Shaping a nanobody against a Chryseobacterium CDI immunity protein

Let us start with the surface our binder covers: a stretch of helices, strands and loops where nonpolar side chains mix with charged ones, mostly acidic. It belongs to a CDI immunity protein domain-containing protein from the Chryseobacterium group. Every structure and binding effect here is a computed prediction, and may be mistaken.

The target, possibly one domain of the protein: MDLVNFIDYLINLGKIAVMLSELNVNNESEALIVCFKDSIDLNSEISIFGIEETEGDLIFEKEGNKFVELFPLDMVQEMVEEYVNTYKGISSYEIGQRLIDYRINDA

The starting nanobody: QVQLVESGGGLVQAGGTLKLSCAASGSISSSNSMAWYRQAPGKQRELVASIYSGGYEYYADSVKGRFTISKDNAENTLYLRMNSLKPEDTAVYYCKANITRYDEPFEYWGQGTQVTVSS

Numbering runs sequentially along each chain, with no antibody scheme. Edits are always in the binder, and each trial is compared with the parent sequence, the best design so far.

1. We begin with S53I, G54R and Y56W in CDR2, and the design is predicted to bind better. Ser53 and Gly54 both hydrogen-bond to target Tyr102. In their place, Ile53 rests against that ring, while Arg54 lies along the target's Met75, Met79 and Tyr102 and forms a salt bridge with its Glu82. Trp56 keeps target Pro72 but trades Asp74 and Met75 for Ala31. Added nonpolar contact and the charge pair plausibly outweigh the lost hydrogen bonds. All three edits carry forward.

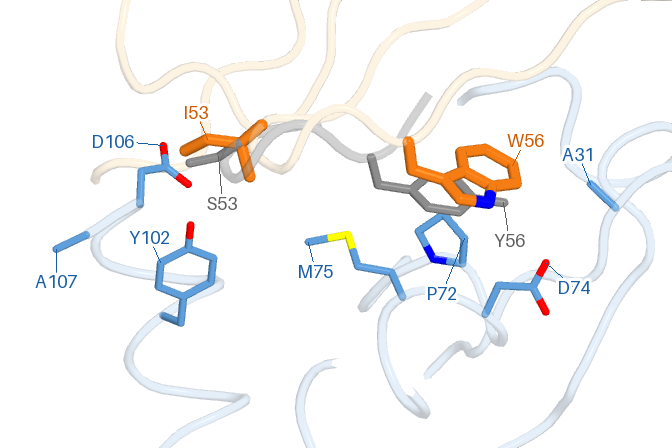
S53I and Y56W by target Ala31, Pro72 and Tyr102, with old side chains gray, new ones orange and target residues blue. Here and below, any dashes link polar atoms that lie close in one sampled model; the text follows the consensus of the predictions, so the two can differ.

2. With N32R, I53L, D103N and F106M, predicted binding is worse. In CDR1, Arg32 turns a hydrogen bond with target Glu69 into a salt bridge, but also approaches target Arg103, where repulsion may cancel the benefit. Leu53 holds target Tyr102 and loses Asp106. The parent sequence stays.

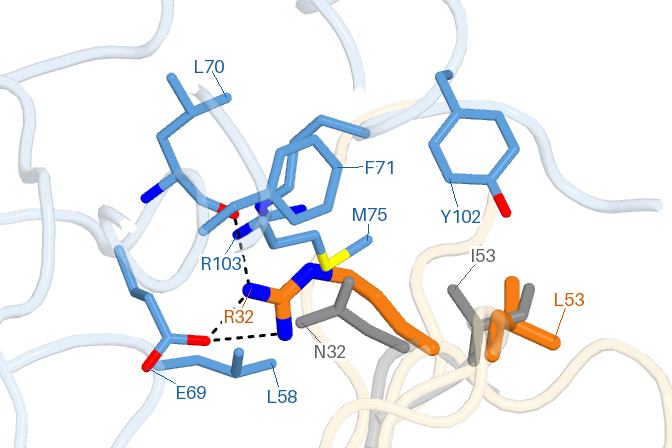
N32R and I53L near target Glu69, Tyr102 and Arg103.

3. Next come I53Y and Y58M, predicted to bind far worse. No reliable complex emerges, so we can reason only from the old contacts. A tyrosine may crowd Ile53's place beside target Tyr102, and methionine lacks the hydroxyl that binder Tyr58 offers target Glu30.

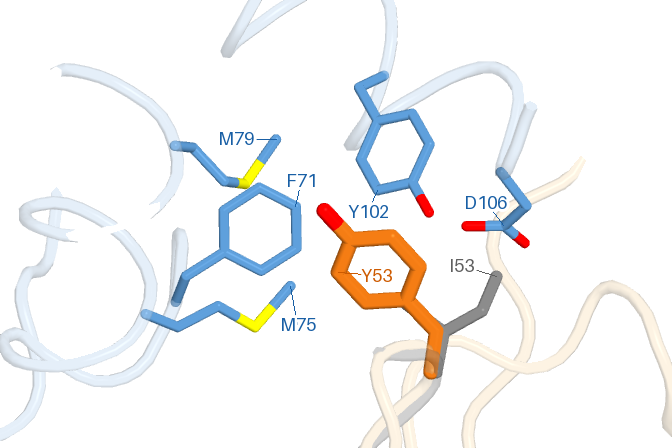
I53Y laid onto the earlier design's pose, near target Met75, Tyr102 and Asp106.

4. R54F with N98Y is also predicted to bind far worse, with no dependable placement. Phenylalanine cannot reproduce Arg54's salt bridge to target Glu82. In CDR3, a bulky ring replaces the small Asn98, which hydrogen-bonds to the backbone of target Gly56. Either could be responsible.

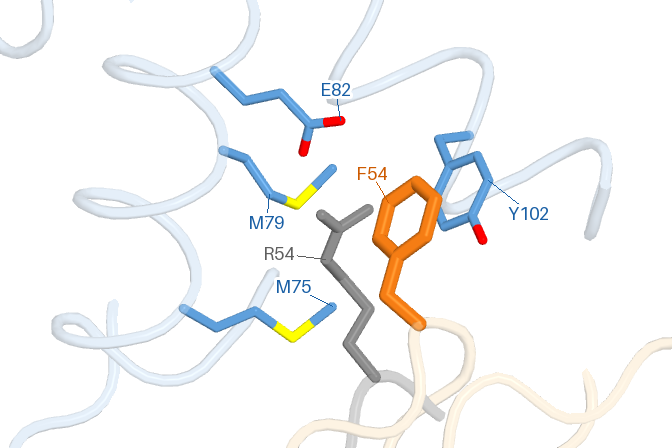
R54F beside target Met75, Met79, Glu82 and Tyr102.

5. Now take N32L and D103A: this pair is predicted to bind better. Leu32 gives up the hydrogen bond to target Glu69 and settles against the target's Leu58, Phe71 and Ala107, nonpolar neighbors that suit it. Binder position 103 goes from grazing the target to having no stable contact. Leucine is the likelier contributor, though removing an acid near an acidic target could also help. Both join the parent sequence.

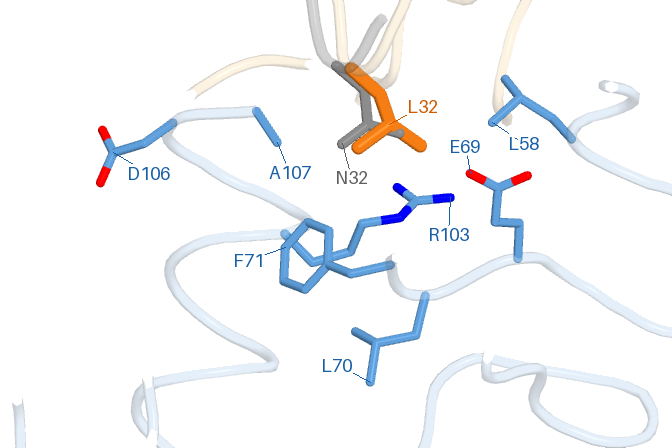
N32L among target Leu58, Glu69, Phe71 and Ala107.

6. For I28T and Y52W, the prediction is far worse binding. Position 28 has no lasting target contact either way. Trp52 keeps the tyrosine's contacts with target Glu69 and Pro72, hydrogen bond included, and adds Ile33. These contacts do not explain so large a drop.

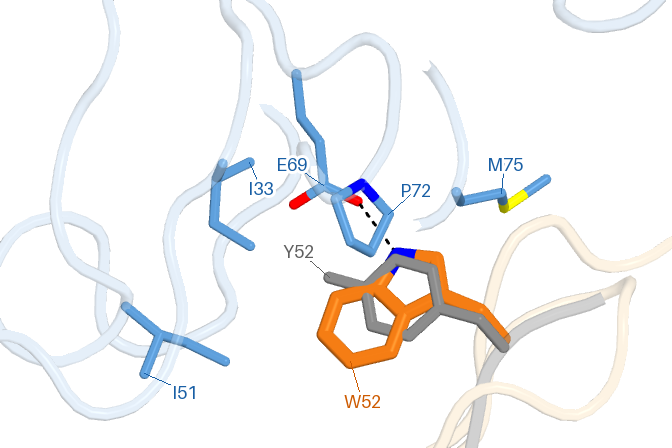
Y52W near target Ile33, Glu69 and Pro72.

7. S30F, Y52V, Y58R and N98D together are predicted to bind far worse, and the model cannot place the binder with confidence. Valine cannot make Tyr52's side-chain hydrogen bond to target Glu69, Arg58 removes a ring from target Ile51, and Asp98 puts an acid near target Asp57. We cannot apportion the blame.

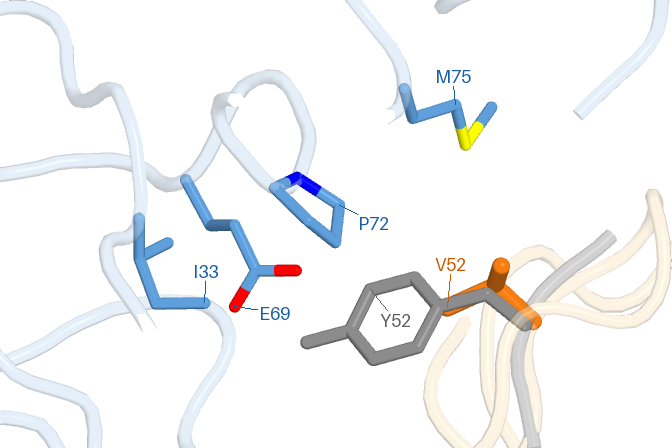
Y52V laid onto the earlier design's pose, by target Glu69, Pro72 and Met75.

8. The combination L32F, Y58M, N98Q and E107P is predicted to bind far worse, again without a trustworthy structure. Tyr58's ring goes, and the side chains at 32 and 98, both touching target Leu58, grow. Proline also removes Glu107's hydrogen-bonding groups, which in the parent sequence reach that leucine's backbone.

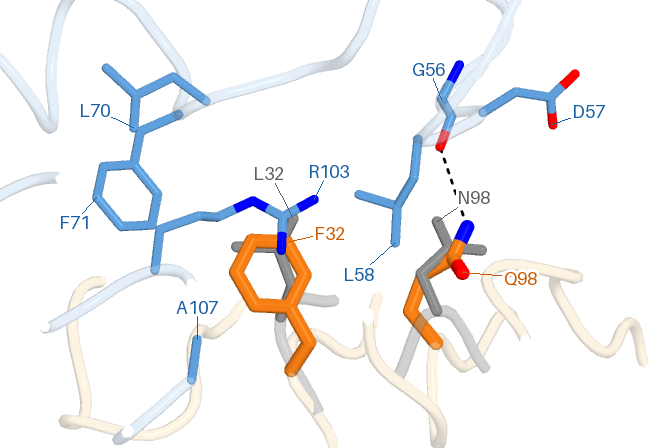
L32F and N98Q around target Gly56, Leu58 and Phe71.

9. I53M, I99E and P105V give a design predicted to bind worse. Met53 keeps the target's Tyr102 and Ala107 and adds Asp106, while Val105 meets target Leu58 and Ile59 as proline does. Glu99 only brushes the target. Binder Thr100 exchanges two hydrogen bonds to the target backbone for one to Arg103, but the contacts offer no clear cause.

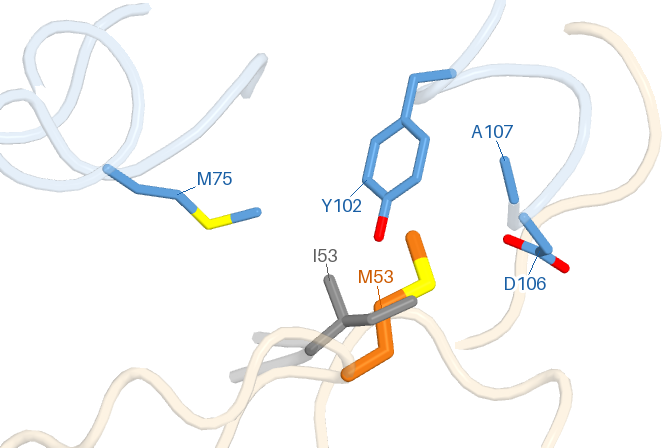
I53M near target Tyr102, Asp106 and Ala107.

10. Consider R54K, Y58D, F106Y and E107D, for which predicted binding is far worse and the pose uncertain. Lysine keeps the charge but may not span the target's methionines and Glu82 as Arg54 does. Asp58 puts a negative charge where tyrosine hydrogen-bonds to target Glu30, a likely source of repulsion.

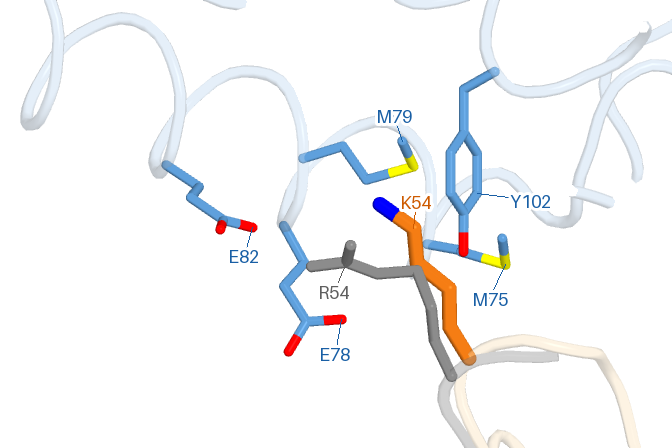
R54K laid onto the earlier design's pose, near target Met75, Met79 and Glu82.

11. Y58S, K96R and I99R are likewise predicted to bind far worse, leaving no credible complex to inspect. Serine is probably too short to cover target Ile51 as Tyr58 does. Lys96 engages the target's Asp57 and Gly56 backbone, and arginine may not match that geometry.

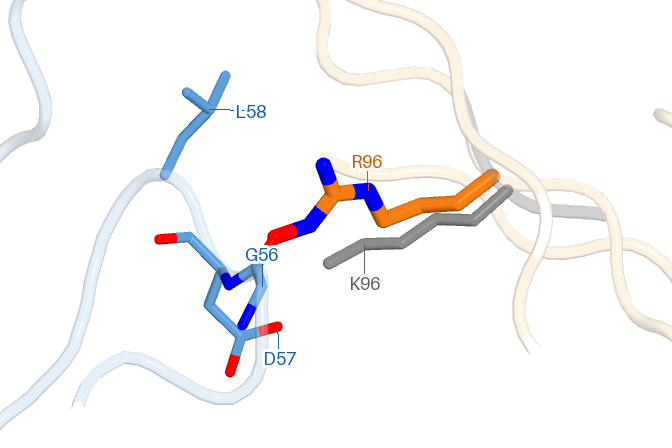
K96R beside target Gly56, Asp57 and Leu58.

12. With S30G, S31I, I99V and P105E, the nanobody is predicted to bind better. Positions 30, 31 and 99 only skim the target, before and after. Glu105 retains proline's contacts with target Leu58 and Ile59 and adds a salt bridge to target Arg103. Binder Tyr52 and Ile53 also gain target Met75, although Leu32 loses Phe71. The charge pair is an appealing explanation, but it is not tested alone. All four edits carry forward.

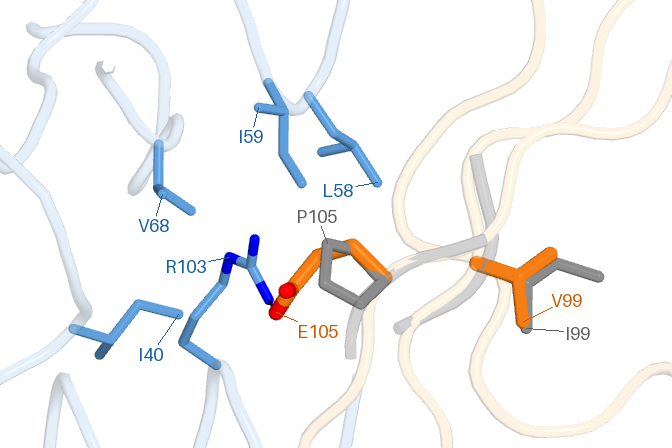
P105E and I99V near target Leu58, Ile59 and Arg103.

13. Y52R plus R54P is predicted to bind far worse. Arg52 forms a salt bridge with target Glu69 but lets go of Met75. Pro54 loses the target's Glu82 and Met79, and neighboring Ile53 comes away from target Met75, Tyr102 and Ala107. CDR2's grip on the helices seems to loosen.

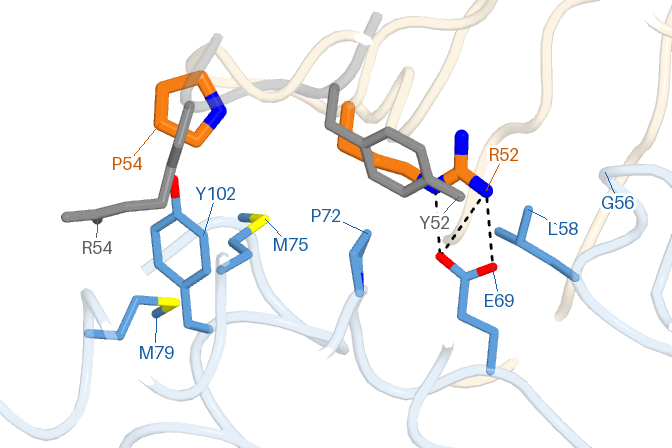
Y52R and R54P near target Glu69, Pro72, Met75 and Tyr102.

14. Far worse binding is also predicted for I31Y, Y52R, Y58Q and T100S, whose placement is unreliable. Two aromatic rings leave the interface, one from target Pro72 and Met75, the other from Ala31 and Ile51. Flexible polar side chains may cover these patches poorly.

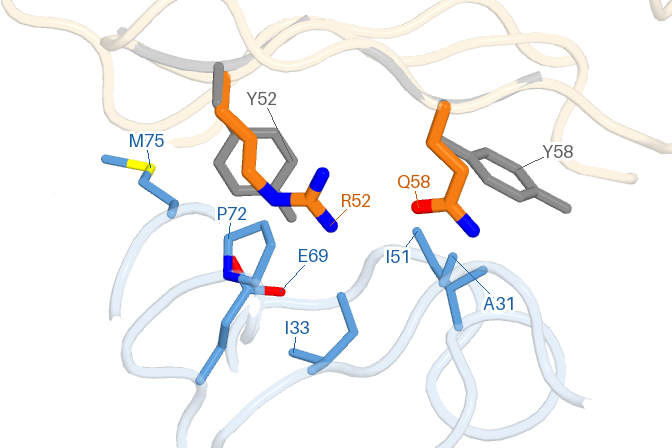
Y52R and Y58Q laid onto the earlier design's pose, by target Ala31, Ile51, Glu69 and Pro72.

15. Y52K and W56Y are predicted to bind far worse, with no convincing pose. Both edited residues touch target Pro72 in the parent sequence. Tyr56 is tolerated in the starting design, so suspicion leans toward losing Tyr52's ring.

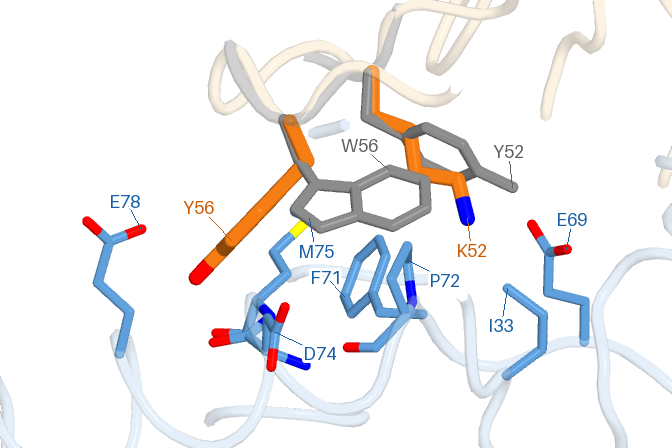
Y52K and W56Y laid onto the earlier design's pose, around target Glu69, Pro72 and Met75.

16. G30E, Y52R and E105D yield a variant predicted to bind far worse. Glu30 in the binder hardly reaches the target. Arg52 again pairs with target Glu69 and loses Met75, while the shorter Asp105 keeps its salt bridge to target Arg103 but loses Ile59. Charge pairing apparently cannot make up for the lost packing.

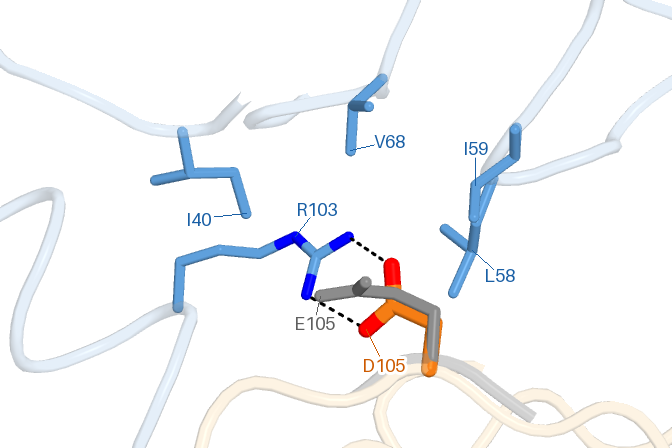
E105D near target Leu58, Ile59 and Arg103.

The best design overall comes from trial 12 and includes the edits from trials 1 and 5. It is predicted to bind far better than the start, with a confidently modelled interface.

Its sequence: QVQLVESGGGLVQAGGTLKLSCAASGSISGILSMAWYRQAPGKQRELVASIYIRGWEYYADSVKGRFTISKDNAENTLYLRMNSLKPEDTAVYYCKANVTRYAEEFEYWGQGTQVTVSS

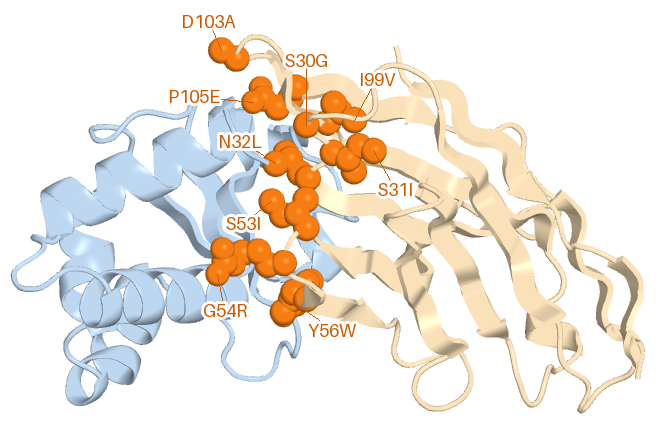
The final complex, target pale blue and binder pale orange, with side chains that differ from the start as orange spheres.

So what does this target want? Remember that every trial changes several residues, so single-position preferences are inferences. The predictions favor nonpolar side chains at binder positions 32 and 53: leucine against target Leu58 and Ala107, isoleucine against Met75 and Tyr102. They favor long charged side chains that also pack, with binder Arg54 reaching target Glu82 and binder Glu105 reaching target Arg103.

They also favor the binder's aromatic trio: Tyr52 at target Glu69 and Pro72, Trp56 at Ala31 and Pro72, and Tyr58 at Ala31 and Ile51. Binder Lys96 and Asn98 hold the target's loop around Gly56 and Asp57. Every variant replacing Tyr52, Arg54, Tyr58 or Asn98 is predicted to bind far worse. On these predictions, avoid trading those rings for charges, enlarging Asn98, or bringing a positive charge up against target Arg103.